Side-chain edits in a minibinder against RPABC2

The target is a probable RPABC2, a subunit of DNA-directed RNA polymerases I, II and III.

Target sequence: MSSDNEAGNDSYSMSEDSNNEDLVIDYYDDLGVDNYIEEKEIKGDDRTTTRFMTKYEKARVLGTRALQISMNAPVFVPLNGMTDALEIAMAELKAGKIPFIIRRRLPNGSYEDWKVSELIVE

Starting minibinder: SSYDITMEVIYKSENLIIFKVVFNGKPYYVVLIRLSPKGKPIIKVIQPREGKRLDVAVVDEEGEIREISPGVDEEEVRKLVKEFRKRVEKYLQ

Predicted complex (target, then binder):
Amino acid sequence: MSSDNEAGNDSYSMSEDSNNEDLVIDYYDDLGVDNYIEEKEIKGDDRTTTRFMTKYEKARVLGTRALQISMNAPVFVPLNGMTDALEIAMAELKAGKIPFIIRRRLPNGSYEDWKVSELIVE
Amino acid sequence: SSYDITMEVIYKSENLIIFKVVFNGKPYYVVLIRLSPKGKPIIKVIQPREGKRLDVAVVDEEGEIREISPGVDEEEVRKLVKEFRKRVEKYLQ
Repeated sequence: MSSDNEAGNDSYSMSEDSNNEDLVIDYYDDLGVDNYIEEKEIKGDDRTTTRFMTKYEKARVLGTRALQISMNAPVFVPLNGMTDALEIAMAELKAGKIPFIIRRRLPNGSYEDWKVSELIVE
Repeated sequence: SSYDITMEVIYKSENLIIFKVVFNGKPYYVVLIRLSPKGKPIIKVIQPREGKRLDVAVVDEEGEIREISPGVDEEEVRKLVKEFRKRVEKYLQ
């Protein structure tokens, strides 16, 4: 099932969210099948959006990660007595240990993928 | 009313409340998250899917949708958020 359903990776890149542990936070990334408009990924230094994680992106990342932690997912930082899921997710975010990719869709139909670890978190 | 909504708190802490929500027969996770000490909560709507969770929407402190995933029925999400906010009004201060 998982090997024959790389259909969720409609990009022509090597990245597959089923194979690299990185979660792309975008509804249509997992399926890809219903997106008939060929979207062009803007890669690397061609990306033009801000290097700062926006408030709403931060809420998306922390909300999803805190949900995972509340359901007993393994954590990627020393707990040091922390028991609160949001506190733990925040510590992971500051340590650059959250393996998520944020997809920013642009008005022209292209998109940029930003690893959470490469964004500046205020 | 014609809105079929059920809600269960599945996690609660000082700055984070997670609900399992069924709205019109569809399951969601709805996350109330306070990112700053004195700010109002932001609402994140997540639709569970086999093995994965998909972001549906992020709703700002005033109840306006700031981000919504492509292809999502925006009108249905607006109704969900409106009904959800009424039920959690005490947590939105």

Every structure and binding outcome here is a computational prediction, and nothing has been measured.

Round 1 is R53L, at a binder strand position where arginine rests against the target's Leu67. The variant ranks far higher and becomes the template. Leu53 lies against both Thr64 and Leu67 on the target helix, and the binder's Ile46 now reaches the same residues. This largely nonpolar patch probably suits a compact hydrocarbon better than a long, charged side chain.

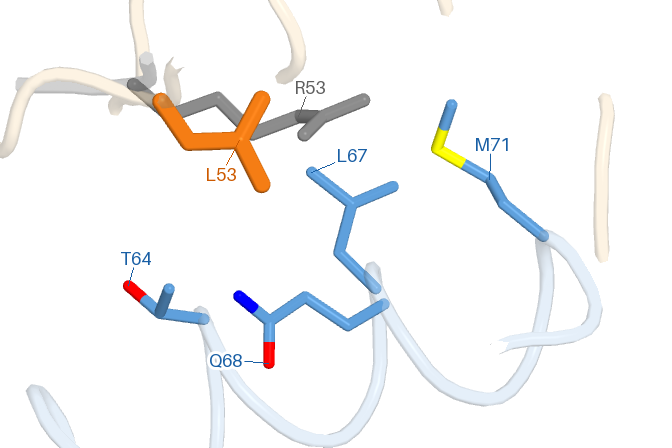
R53L by target Thr64, Leu67, Gln68 and Met71, with the old side chain gray, the new one orange and the target's residues blue. Dashes in these pictures mark polar contacts in a single prediction; the description keeps to bonds found in a majority of the models.

Round 2 combines I46L/E67K. Binder Ile46 sits on target Thr64 and Leu67, while Glu67 only grazes target Tyr56 and Arg60. Predicted affinity decreases sharply, so both edits are dropped. No reliable pose emerges to show why. Lysine may repel Arg60, or leucine may fit less well than the beta-branched isoleucine.

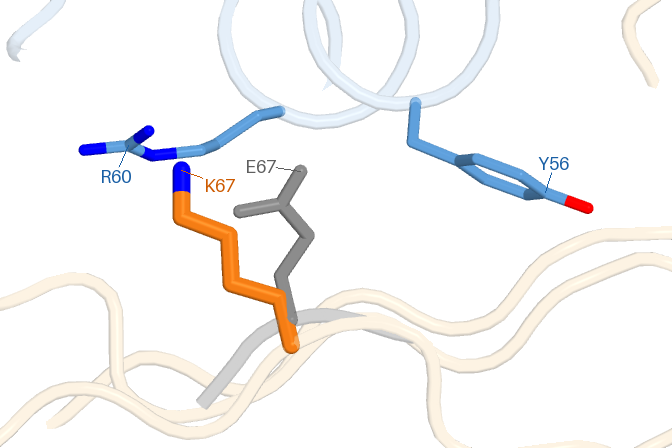
E67K overlaid on the earlier pose, with target Tyr56 and Arg60.

Round 3 tries V22I, at a strand position with no consistent target contact. The ranking hardly moves, and the template keeps valine. Isoleucine also stays clear of the target, so its extra carbon presumably has nothing to add.

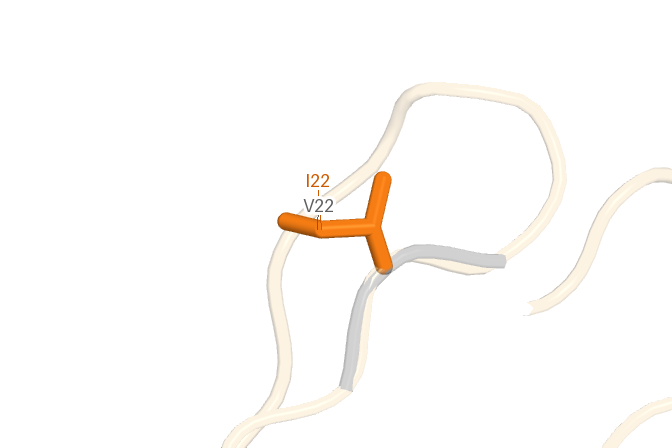
V22I with the old binder overlaid on the new pose and no target residue close enough to draw.

In round 4, L53A shortens the leucine lying on target Thr64 and Leu67. This is a poorer predicted binder, and Leu53 stays. Alanine makes no lasting contact, and binder Ile46 loses Thr64, although binder Glu67 finds target Tyr27. The benefit in round 1 therefore seems to involve filling space as well as removing a charge.

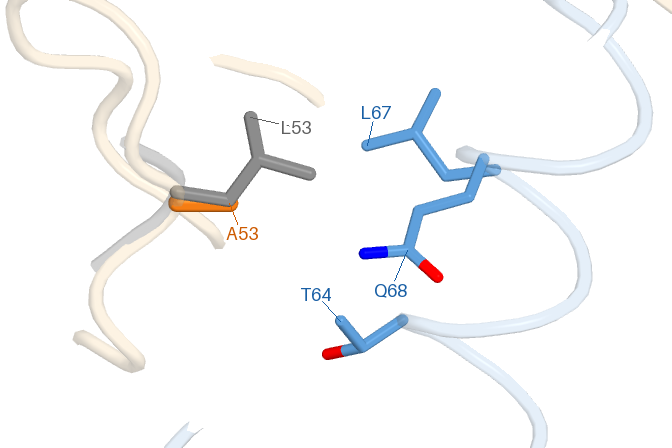
L53A beside target Thr64, Leu67 and Gln68.

Round 5 pairs K44S/I68L. Binder Lys44 lies against target Arg60, putting positive charges close together, while Ile68 has no regular contact. The pair outperforms the template in silico, and both edits join R53L in the new template. The pose shifts, with Ser44 just brushing target Ala59 and Arg60 and Leu68 still off the interface. Relief of charge repulsion is a plausible reason, but neither edit is tested alone.

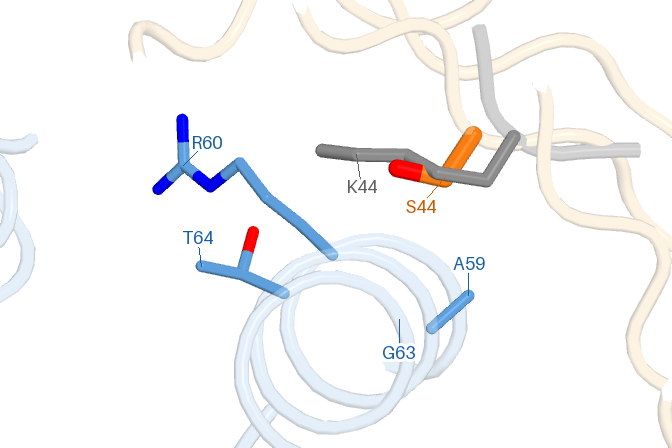
K44S near target Ala59, Arg60, Gly63 and Thr64.

Round 6 makes I42D/K52R. Binder Ile42 covers target Lys55 and Ala59, and Lys52 leans on target Tyr12. The design ranks much lower and is discarded. In a shifted pose, Asp42 keeps only Ala59, Arg52 has no stable partner, and the salt bridge from binder Glu61 to target Lys55 is gone. Placing a carboxylate against a nonpolar surface is likely costly, though the arginine may contribute.

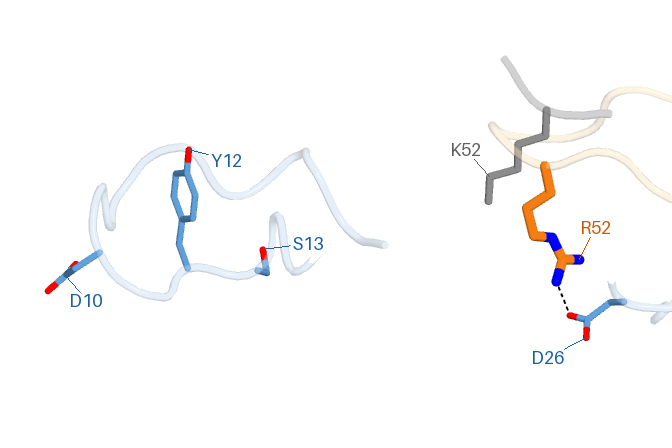
K52R with target Asp10, Tyr12, Ser13 and Asp26.

Round 7 brings in L16F/E61Y. Binder Leu16 nestles against target Ala66, Ala85 and Leu86, and Glu61, in a loop, pairs with target Lys55. Predicted affinity decreases steeply, and neither edit is kept. Phe16 holds Ala66 and Leu86 but loses Ala85, while Tyr61 finds no consistent contact. A flat ring may fit leucine's site poorly, but the change at 61 could also be responsible.

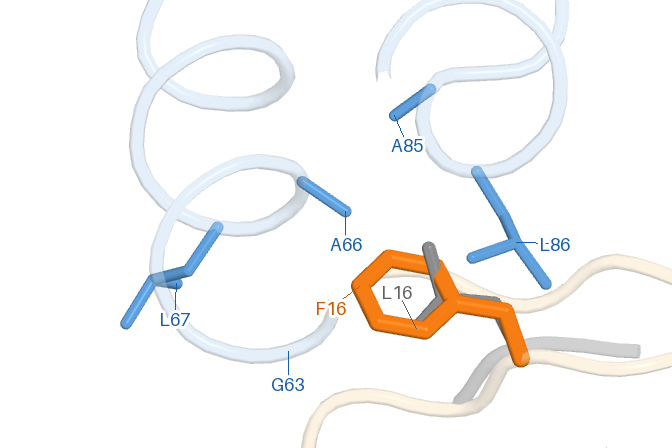
L16F among target Gly63, Ala66, Leu67, Ala85 and Leu86.

Round 8 is Y11F/L16Y. Binder Tyr11 lies on target Ser70 and Ala85 and hydrogen-bonds to Asp84 and the Ala85 backbone, beside Leu16 in its nonpolar site. The variant underperforms by a wide margin in silico, leaving the template unchanged. Phe11, lacking the hydroxyl, retains only Ser70. Tyr16 touches target Asp84 and Leu86 but gives up Ala66 and Ala85. Lost hydrogen bonds and an oversized ring could each explain the drop.

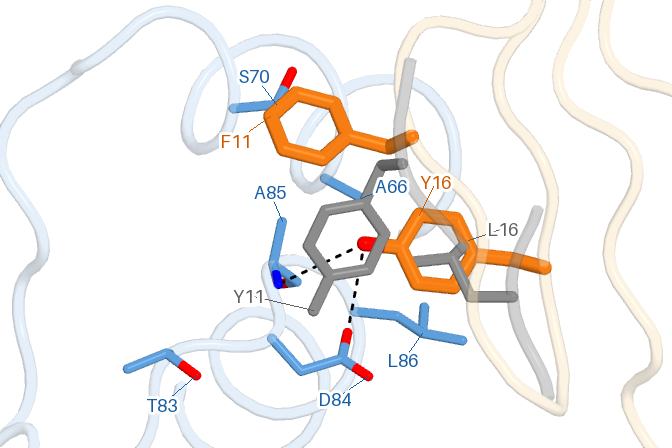
Y11F/L16Y with target Ala66, Ser70, Asp84, Ala85 and Leu86.

Round 9 tests L16E/R66D, replacing the leucine on target Ala66, Ala85 and Leu86 and the arginine on target Tyr56. The result is a far poorer predicted binder and is set aside. The pose moves, and Glu16 hydrogen-bonds to the Leu86 backbone but loses both alanines and sits near the target's negative Asp84. Asp66 still touches Tyr56. Repulsion and lost nonpolar contact at 16 probably outweigh the new bond, although Asp66 may share the cost.

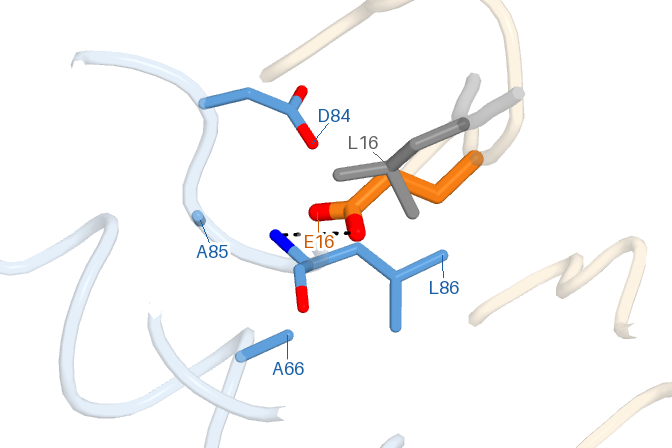
L16E near target Ala66, Asp84, Ala85 and Leu86.

Round 10 makes R49K, where the arginine has no persistent target contact. Predicted affinity is essentially unchanged, and Arg49 remains. Lysine preserves the charge and only skims target Glu6, consistent with a peripheral position.

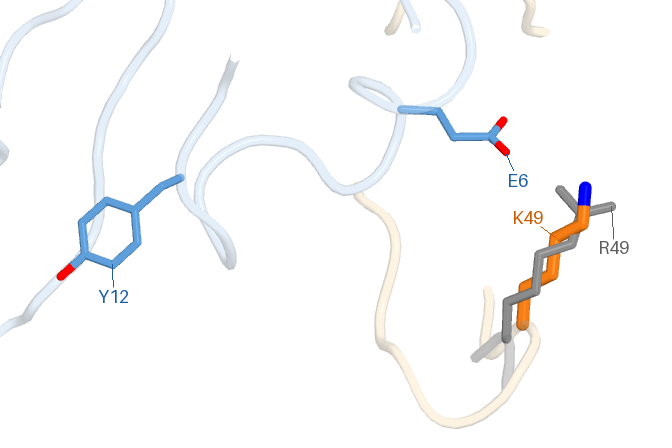
R49K with target Glu6 and Tyr12.

In round 11, Y29F removes the hydroxyl from a binder ring resting on target Leu67. It ranks about level with the template and is not adopted. The pose shifts, and Phe29 touches target Leu67 and Met71. The ring appears to do the work here, with little need for the hydroxyl.

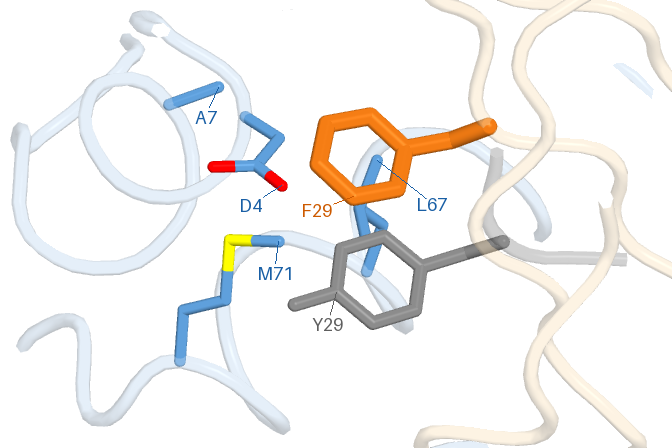
Y29F near target Asp4, Ala7, Leu67 and Met71.

Round 12 tries R66L, changing the arginine that lies against target Tyr56. The design ranks lower, so arginine stays. Leu66 still reaches Tyr56, but the pose shifts and binder Val58 and Asp60 both lose that ring. Arginine's length and flat, charged tip may suit the tyrosine and help seat its neighbors, which would also fit round 9.

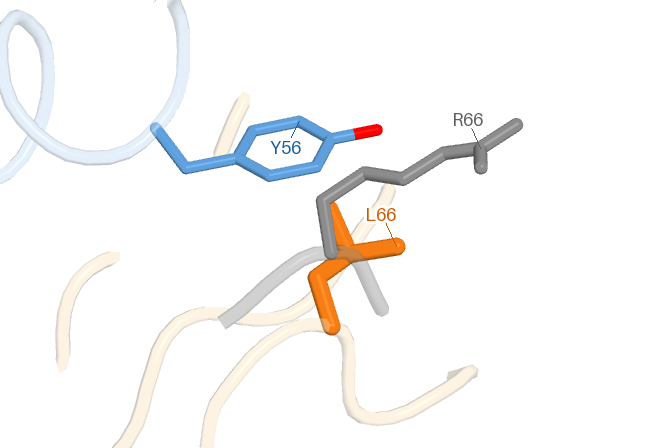
R66L beside target Tyr56.

Round 13 combines L54I/E67W. Binder Leu54 makes only glancing contact with target Ser11 and Tyr12. In this template, Glu67 touches target Tyr56 and forms a salt bridge with Arg60, despite sitting near the target's Glu57. Predicted affinity decreases heavily, and the pair is dropped. The pose changes, and neither new side chain holds on to the target. Losing the Arg60 pairing seems the likelier cause, since Leu54 offers so little contact.

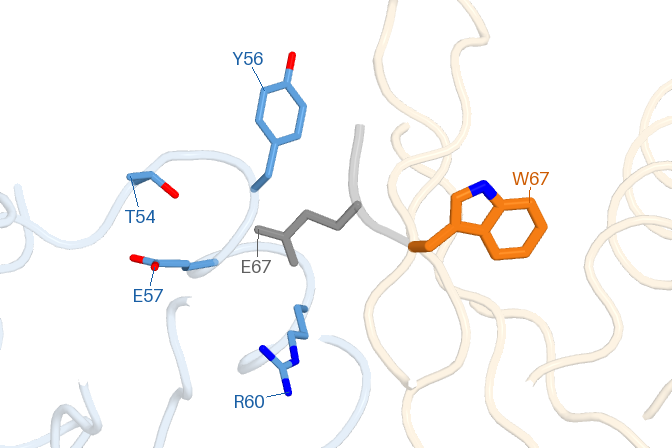
E67W with target Thr54, Tyr56, Glu57 and Arg60.

Round 14, E61Y/E67W, replaces the glutamates paired with target Lys55 and Arg60. This variant ranks far below the template and is not carried forward. Tyr61 lies against Lys55, while Trp67 again finds no partner. As the pose shifts, binder Tyr11, Ser13 and Leu16 lose target Ser70, Asp84 and Ala66, respectively. Exchanging these charges for bulky rings apparently unsettles even the other end of the interface.

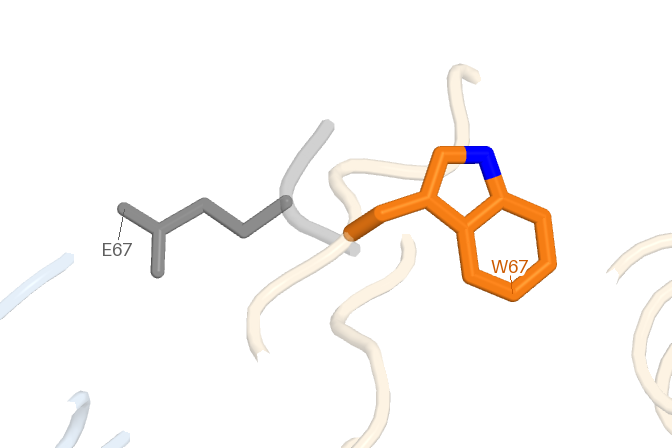
E67W with the old binder overlaid on the new pose and no target residue near enough to show.

Round 15 pairs N15D/L54I. Binder Asn15, in a loop, just grazes target Leu86, as Leu54 does target Ser11 and Tyr12. The design performs about the same in silico, and the template stands. The pose shifts, with Asp15 still brushing Leu86 and Ile54 out of steady contact. Since L54I is tolerated here, E67W becomes the stronger suspect in round 13.

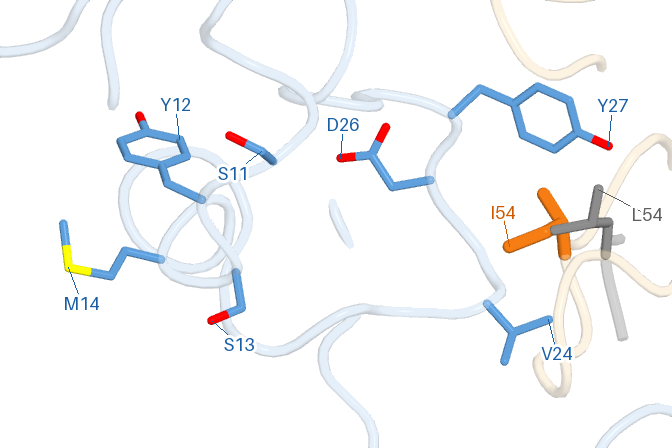
L54I near target Ser11, Tyr12, Met14, Asp26 and Tyr27.

Round 16 is K52H, at the lysine leaning on target Tyr12. Predicted affinity holds roughly steady, and the edit is not retained. In a shifted pose, His52 only skims target Asp17. The Tyr12 contact thus looks dispensable, which points toward I42D as the main cost in round 6.

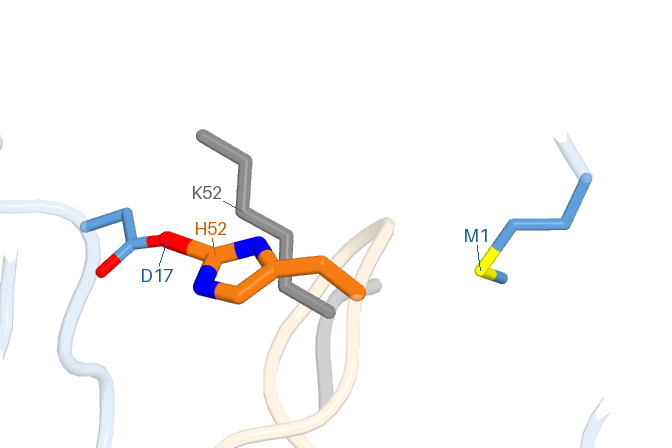
K52H with target Met1 and Asp17, the old binder overlaid on the new pose.

Round 17 makes L54F/E61A, changing the leucine that brushes target Ser11 and Tyr12 and the glutamate paired with target Lys55. It is a comparable predicted binder, so the template is unchanged. Neither new residue contacts the target consistently, while binder Leu35 gains target Lys58 and Ala59. The Lys55 salt bridge appears expendable, suggesting that rounds 7 and 14 suffer from their other edits or from tyrosine itself at 61.

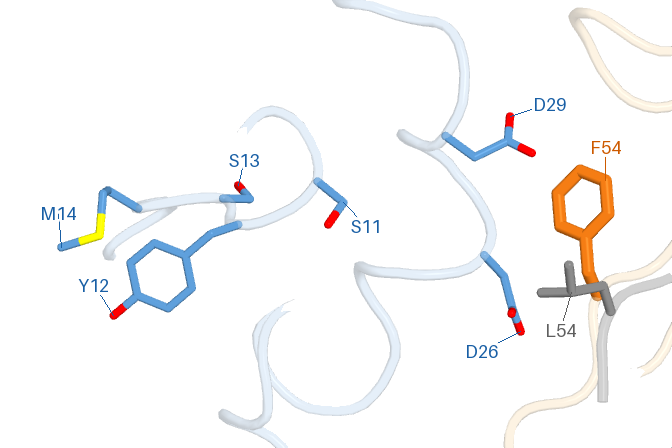
L54F with target Ser11, Tyr12, Ser13, Met14, Asp26 and Asp29.

The best design overall is the round 5 template, R53L/K44S/I68L, which ranks far above the start and has a confidently predicted interface.

Final sequence: SSYDITMEVIYKSENLIIFKVVFNGKPYYVVLIRLSPKGKPIISVIQPREGKLLDVAVVDEEGEIRELSPGVDEEEVRKLVKEFRKRVEKYLQ

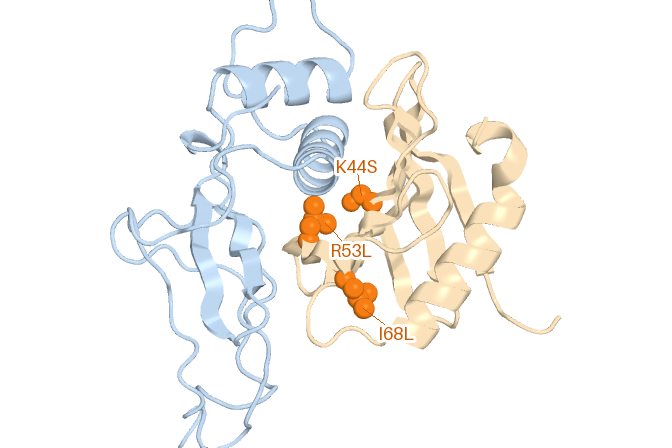
The whole final complex, with the target pale blue, the binder pale orange and the changed side chains as orange spheres.

The predictions favor a binder that covers the target's helical face with well-fitted nonpolar side chains. The clearest case is leucine at binder position 53, which outranks both arginine and alanine and joins Ile18, Ile46 and an aromatic ring at 29 around target Leu67. They also favor keeping Leu16 on target Ala66, Ala85 and Leu86, Ile42 on target Lys55 and Ala59, and the Tyr11 hydroxyl by target Asp84 and Ala85, although that evidence comes from paired edits.

Around target Arg60, the favored arrangement has acidic partners at binder positions 55 and 67 and a small neutral residue at 44, the latter tested only alongside Leu68. Target Tyr56 is better served by arginine than leucine at binder position 66. Binder positions 15, 22, 49, 52 and 54 offer little predicted gain with the residues tried, and 61 tolerates alanine. The changes to avoid, on these predictions, are shrinking Leu53, putting acids at 16 or 42, placing an aromatic ring at 16, and trading Glu67 for lysine or tryptophan.